Side-chain replacements in a minibinder against a Chloroflexota transposase

The target is a transposase from Chloroflexota, possibly a single domain of it. Its site is helical, with a stretch rich in glycine and isoleucine, a mixed acidic and hydrophobic surface, and an arginine cluster.

Target sequence: MQTVADYWVEQGIEQGIEQGIEQGIEQGIAQGLQETVLDILSVRFDDVPLEIEEAVVAVDDVDRLRYLRRQAVLAVELDEFASLLMKE

Starting 90-residue binder: SEKKNLKKLAKVLKTSFAKQFRKIAKAAGADDKDIEVVDKAAEKAPDGGFEEIFEYLYQNLSPKGRKYLRRLFYDDDLIDLLEEILERLN

Predicted starting complex, target first:
């Protein structure tokens, strides 16, 4: 993977990215992560309470969403995930 | 069963990869041809290997589409998580 990643970074630098496109990309990444977290919870726990769904959709930080995605897979029970979701 | 749930999770993570590409491509103003490539990759994701899907995108996306693909390379956590799930399946 590292060799392909190096090649893509070099190609991308030459073309540049406008500010408006960058904001759209970040929003797209965050929305995709929110959907992924909820999909994982549905597979594991079937019913996801509305309050948890609303809290996940309210998270817009990509790094926190990646953390939550990992915890959605690893948490033993839904309550454990909910506690992690509600922490500052 | 535990193995059945792990297979579903692996499928979700592969599909998530393709879905993120689609959202990135749309946000970047990708043309219809690149969107079709991304949609085809998403169709293959549940059954394909991660490298196979990535190579398909690389070979078939325009130069502009390839530029945005690198945004997902910084998602090392997704790769690690998928590897953990696949290891538990064996």
């Amino acid at each position: 993977m590292q060799t392909v990643a190096d090649y893509w970074v070099e190609q991308g630098i030459e073309q540049g990215i406008e500010q408006g496109i960058e904001q759209g990309i970040e929003q797209g990444i965050a929305q995709g992560l929110q959907e992924t977290v909820l999909d994982i919870l549905s597979v594991r726990f079937d019913d996801v309470p509305l309050e948890i769904e609303e809290a996940v959709v309210a998270v817009d930080d990509v790094d926190r969403l990646r953390y939550l995605r990992r915890q959605a897979v690893l948490a033993v029970e839904l309550d454990e995930f909910a506690s992690l979701l509600m922490k500052e | 069963s535990e193995k059945k749930n792990l297979k579903k999770l692996a499928k979700v993570l592969k599909t998530s990869f393709a879905k993120q590409f689609r959202k990135i491509a749309k946000a970047a103003g990708a043309d219809d041809k690149d969107i079709e490539v991304v949609d085809k990759a998403a169709e293959k994701a549940p059954d394909g290997g991660f490298e196979e899907i990535f190579e398909y995108l690389y070979q078939n996306l325009s130069p502009k589409g390839r530029k945005y693909l690198r945004r997902l390379f910084y998602d090392d956590d997704l790769i690690d998580l998928l590897e953990e799930i696949l290891e538990r399946l064996n």

Binder helix 1 runs along the target from G24 to R44, helix 4 meets target I21, E22 and I25, and the following loop and helix 5 face target R66, R69, R70 and V73. All structures and effects on binding are computed, not measured. Each mutant is made from and compared with the working design, the best so far, and its replacements are kept only if it comes out ahead.

(1) K19D, A27D and E51I give a poorer predicted binder. No reliable complex emerges, so the new contacts are unknown. Binder K19 had formed a salt bridge with target D39, which aspartate may instead repel, and binder A27 had rested against target G24.

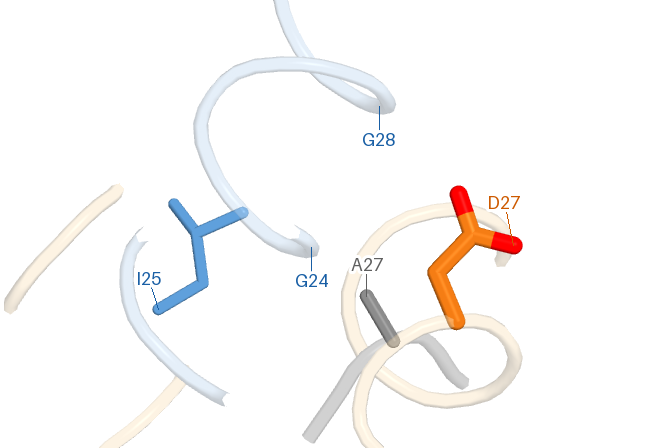
A27D near target G24, I25 and G28, with the old side chain gray, the new one orange and target residues blue. Here and below, any dashes link polar atoms that lie close in one sampled model; the text counts only contacts that most of the models share.

(2) I24M, A27S and Y58I leave the prediction about level. Methionine keeps isoleucine's contacts with target I25 and I29 and adds G28, while serine, like alanine, meets target G24. Binder position 58 stays outside the interface.

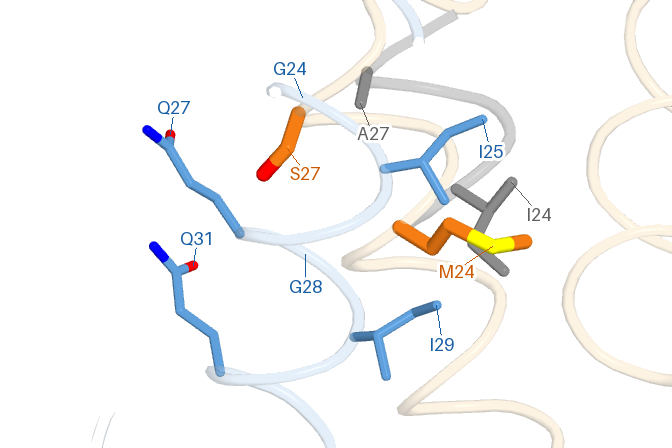
I24M and A27S with target G24, I25, G28 and I29.

(3) With K23Y, A27G and D75E, the mutant comes out ahead in the prediction and becomes the working design. Tyrosine trades lysine's salt bridge to target E35 for a hydrogen bond and covers target G32 as well as G28 and Q31. Glycines leave a flat helix surface that may suit a ring. Binder G27 only grazes the target, and loop residue E75 exchanges aspartate's salt bridges for a backbone hydrogen bond with target R66. No replacement can be credited alone.

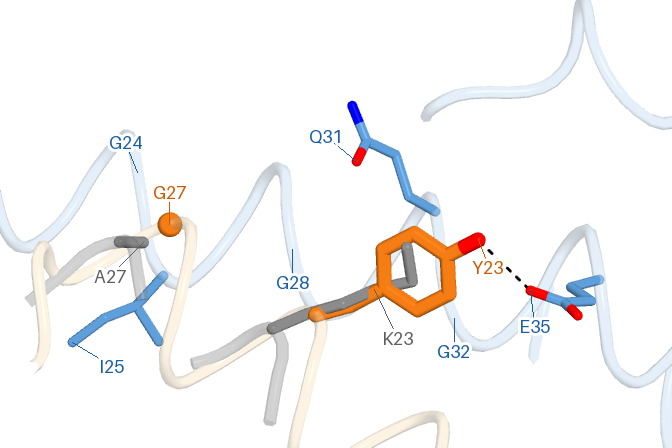
K23Y and A27G with target G24, G28, Q31, G32 and E35.

(4) G27S with D77Q comes out behind in the prediction. Serine restores packing against target G24, but glutamine in helix 5 gives up salt bridges to target R69 and R70. Losing an acid beside these arginines is a plausible cost.

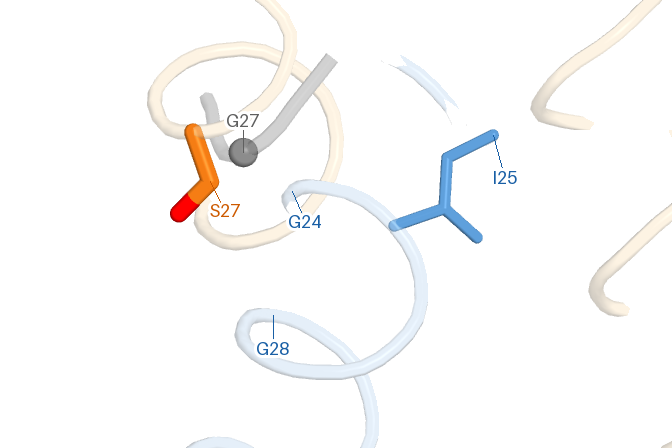
G27S beside target G24, I25 and G28.

(5) I24A, G49S and F73R make a better predicted binder and are kept. Alanine holds target I25 but releases I29, which binder L72 now meets, and binder S16 gains a hydrogen bond to target R69. The smaller side chain may let the helices settle differently, although the two loop replacements, neither in steady contact, could also contribute.

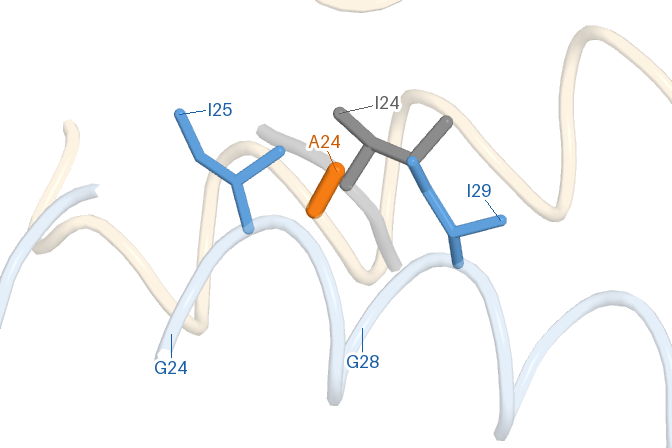
I24A with target I25, G28 and I29.

(6) The mutant carrying S16A and A24G is a poorer predicted binder. Alanine still sits against target T36 but lacks the hydroxyl that bonded to target T36 and R69. Glycine removes the methyl group that rested on target I25. Either loss could matter, as could glycine's tendency to loosen a helix.

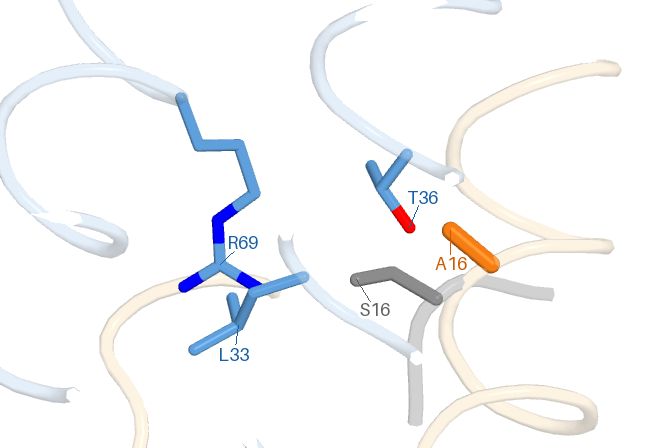
S16A with target L33, T36 and R69.

(7) L9I and V12M, both in helix 1, come out behind in the prediction. Isoleucine retains target I40, V43 and R44, and methionine reaches target V43 in addition to D39. These contacts do not explain the decline.

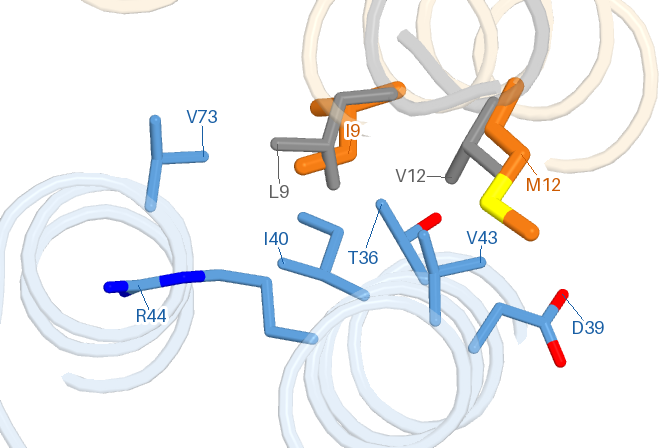
L9I and V12M with target D39, I40, V43 and R44.

(8) L13M, Y23K and L81N yield a far poorer predicted binder, with no dependable placement on the target. Binder L13 had made only glancing contact, but Y23 had covered target G28 and G32, and L81 had lain against target R69, R70 and V73. Giving up both packing groups may be responsible.

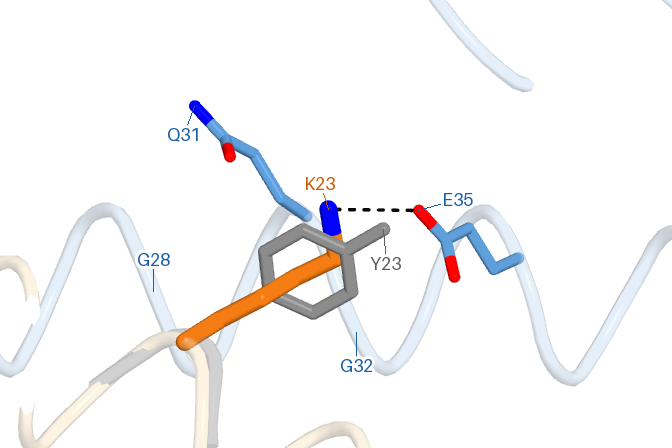
Y23K with target G28, Q31, G32 and E35.

(9) The prediction puts N5T, K19Y and A24G behind the working design. Binder position 5 remains peripheral, tyrosine forfeits lysine's salt bridge to target D39 without finding another partner, and glycine again loosens contact with target I25.

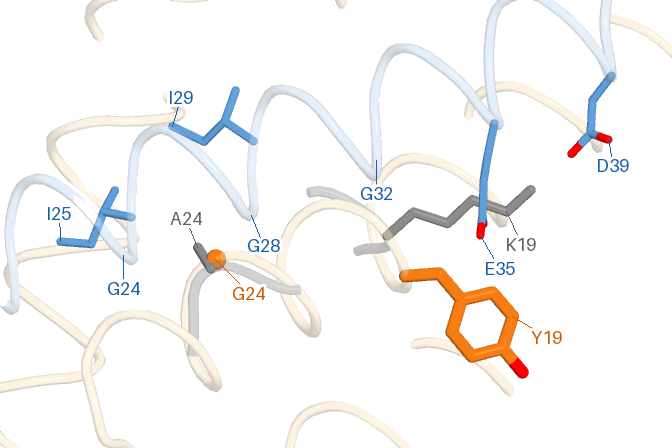
A24G and K19Y with target I25, I29, E35 and D39.

(10) Y23M, E75N and L78H produce a poorer predicted binder. Methionine keeps target G28 and Q31 but loses G32 and the hydrogen bond to E35. Asparagine drops a faint contact with target R66, and histidine only brushes target R69, where leucine had packed. Contact thins in two regions, so the cost may be shared.

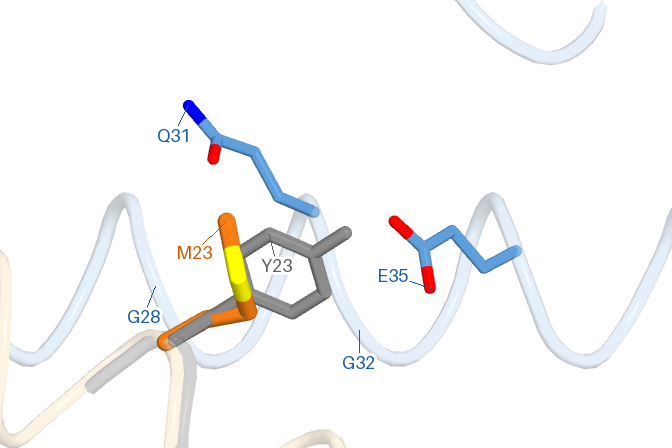
Y23M with target G28, Q31, G32 and E35.

(11) A42I, Y68L and L72M come out far ahead in the prediction and are carried forward. In helix 4, leucine packs against target I25, which tyrosine only skimmed, while methionine in the loop keeps contact with target I29. Aliphatic side chains may fit these isoleucines well. Binder I42 in helix 2 has no steady target contact but could act through the fold.

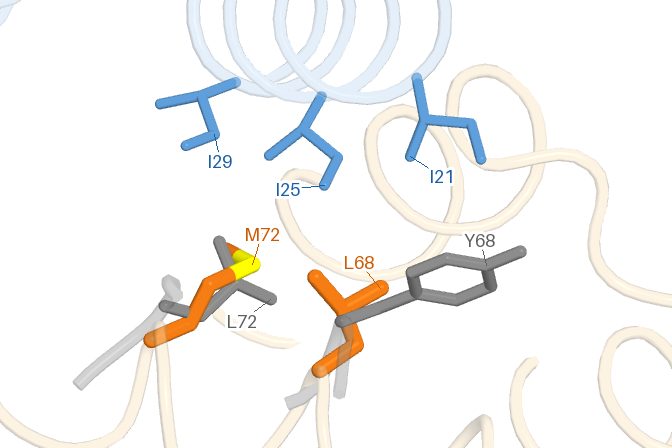
Y68L and L72M with target I21, I25 and I29.

(12) With L13Q and M72Q, the design is a poorer predicted binder. Binder position 13 remains marginal, and position 72 loses target I29. New polar contacts elsewhere apparently do not compensate for placing amides beside hydrophobic surface.

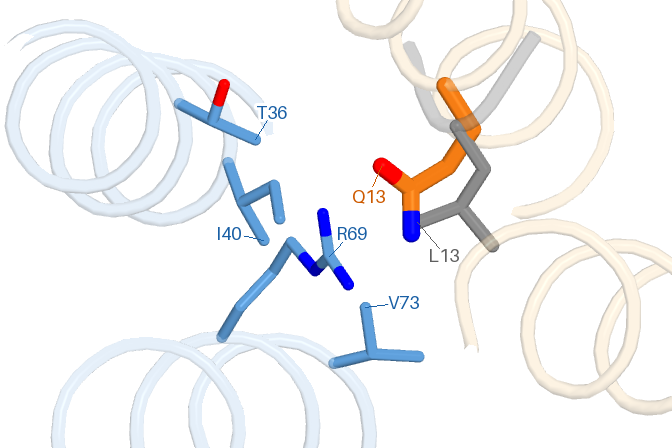
L13Q with target T36, I40, R69 and V73.

(13) A24M, L68M and R71L fall far behind in the prediction. Binder M24 reaches target I29 as M72 loses it, binder M68 leaves target I25, and L71 cannot keep the salt bridge to target E22. Binder S16 also loses both hydrogen bonds. Methionine at position 24 is tolerated in mutant 2, so its bulk alone is an incomplete explanation.

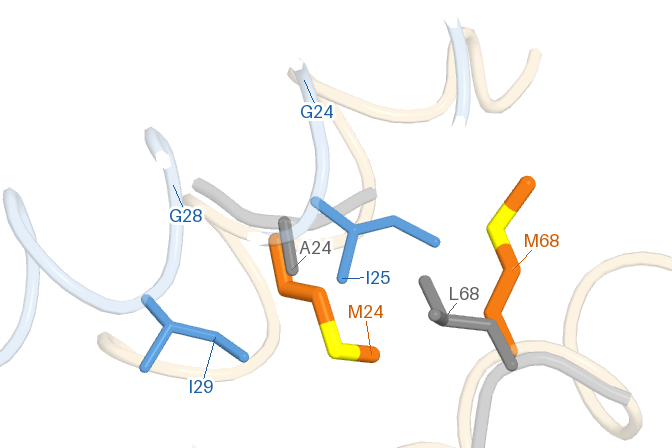
A24M and L68M with target G24, I25, G28 and I29.

(14) Combining L9K, Q20L and E75K gives a poorer predicted binder. Binder K9 loses target I40 and V43 and lies near the like charge of R44, while binder K75 loses salt bridges to target R66 and R69. Repulsion may contribute at both places. Binder L20 preserves glutamine's packing against target I29, G32 and L33.

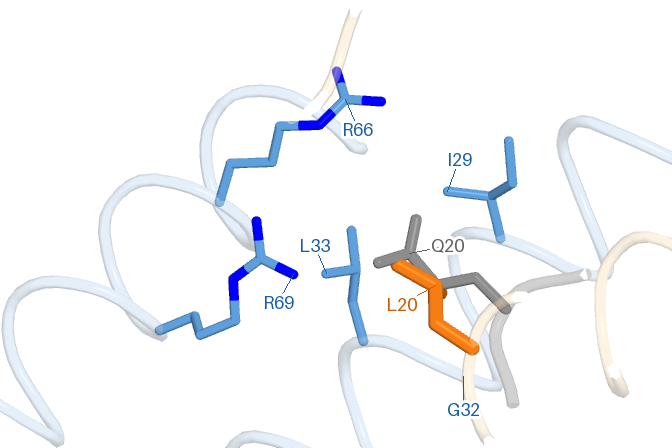
Q20L with target I29, G32, L33, R66 and R69.

(15) N5T, V12I and E75S roughly tie with the working design in the prediction. Threonine meets target R44, and isoleucine adds target I40 and V43 to D39. Serine touches target R66 but forms no salt bridges, so gains and losses may cancel.

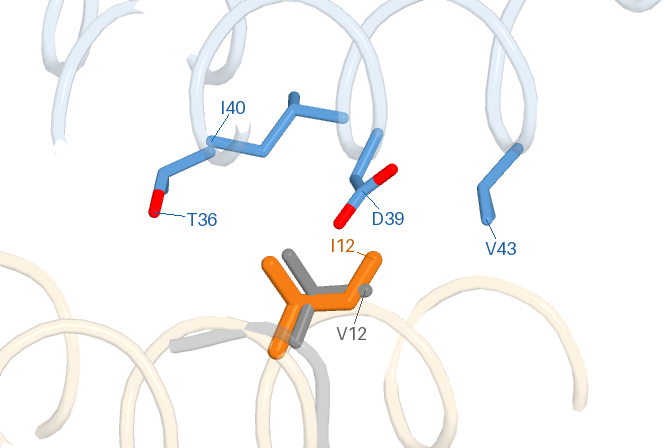
V12I with target D39, I40 and V43.

(16) L9I with V12I is a better predicted binder and becomes the working design. Binder I9 keeps only target R44, while binder I12 adds target I40 to D39. Elsewhere, binder L13 gains target R69 and binder D77 pairs with target R70. The contrast with mutant 7 suggests that isoleucine suits position 12 better than methionine, although the backgrounds differ.

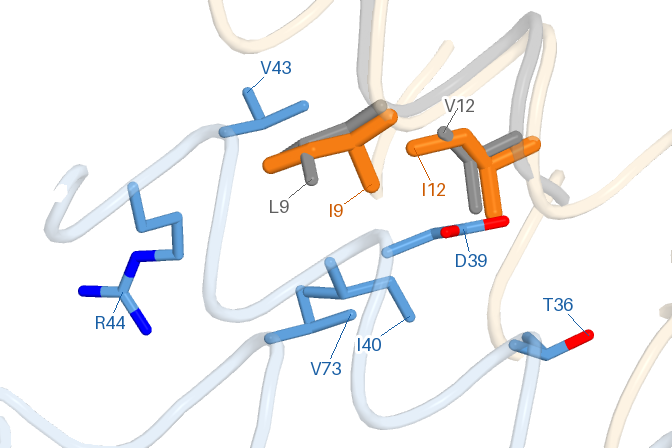
V12I and L9I with target D39, I40, V43 and R44.

(17) D31S, R70V and L89I leave predicted binding essentially unchanged. These binder positions, in a loop, helix 4 and helix 5 respectively, make no lasting target contact before or after.

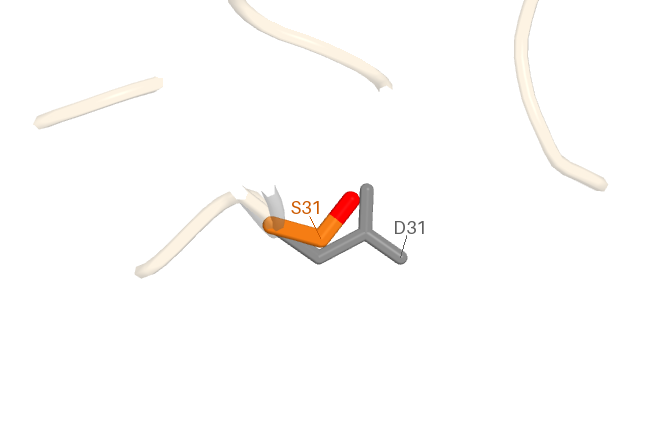
D31S, with no target residue close enough to draw.

The best design is mutant 16, a far better predicted binder than the start, with a confidently modelled interface. It carries L9I, V12I, K23Y, I24A, A27G, A42I, G49S, Y68L, L72M, F73R and D75E.

Final sequence: SEKKNLKKIAKILKTSFAKQFRYAAKGAGADDKDIEVVDKAIEKAPDGSFEEIFEYLYQNLSPKGRKLLRRMRYEDDLIDLLEEILERLN

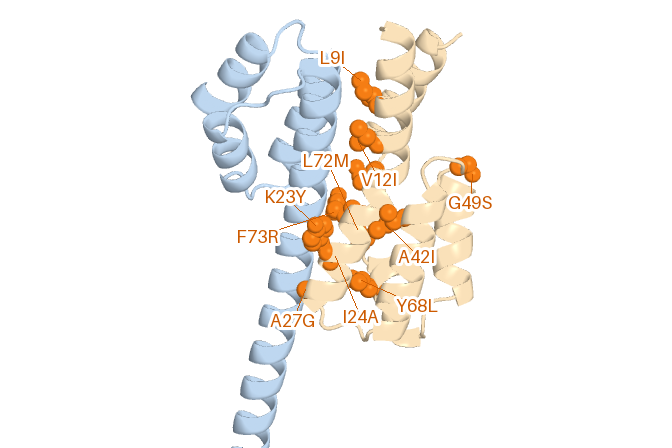
The final complex, with the target pale blue, the binder pale orange and side chains that differ from the start as orange spheres.

Because the replacements come in groups, preferences at single positions are inferences. Along binder helix 1, the predictions favor branched hydrophobic residues at 9 and 12 near target I40 and R44, serine at 16 for target T36 and R69, and lysine at 19 for target E35 and D39. They also favor tyrosine at 23 over target G28 and G32, and alanine at 24 against target I25.

Further along the binder, they favor leucine at 68 and methionine at 72 on target I25 and I29, and arginine at 71 beside target E22. The target's arginine cluster is best met by leucines at binder 78 and 81 and by acids, with the case stronger at 77 than at 75. The predictions disfavor designs with glycine at binder 24, lysine facing the target's arginines, no positive charge at 19, or polar residues at 72, 78 and 81.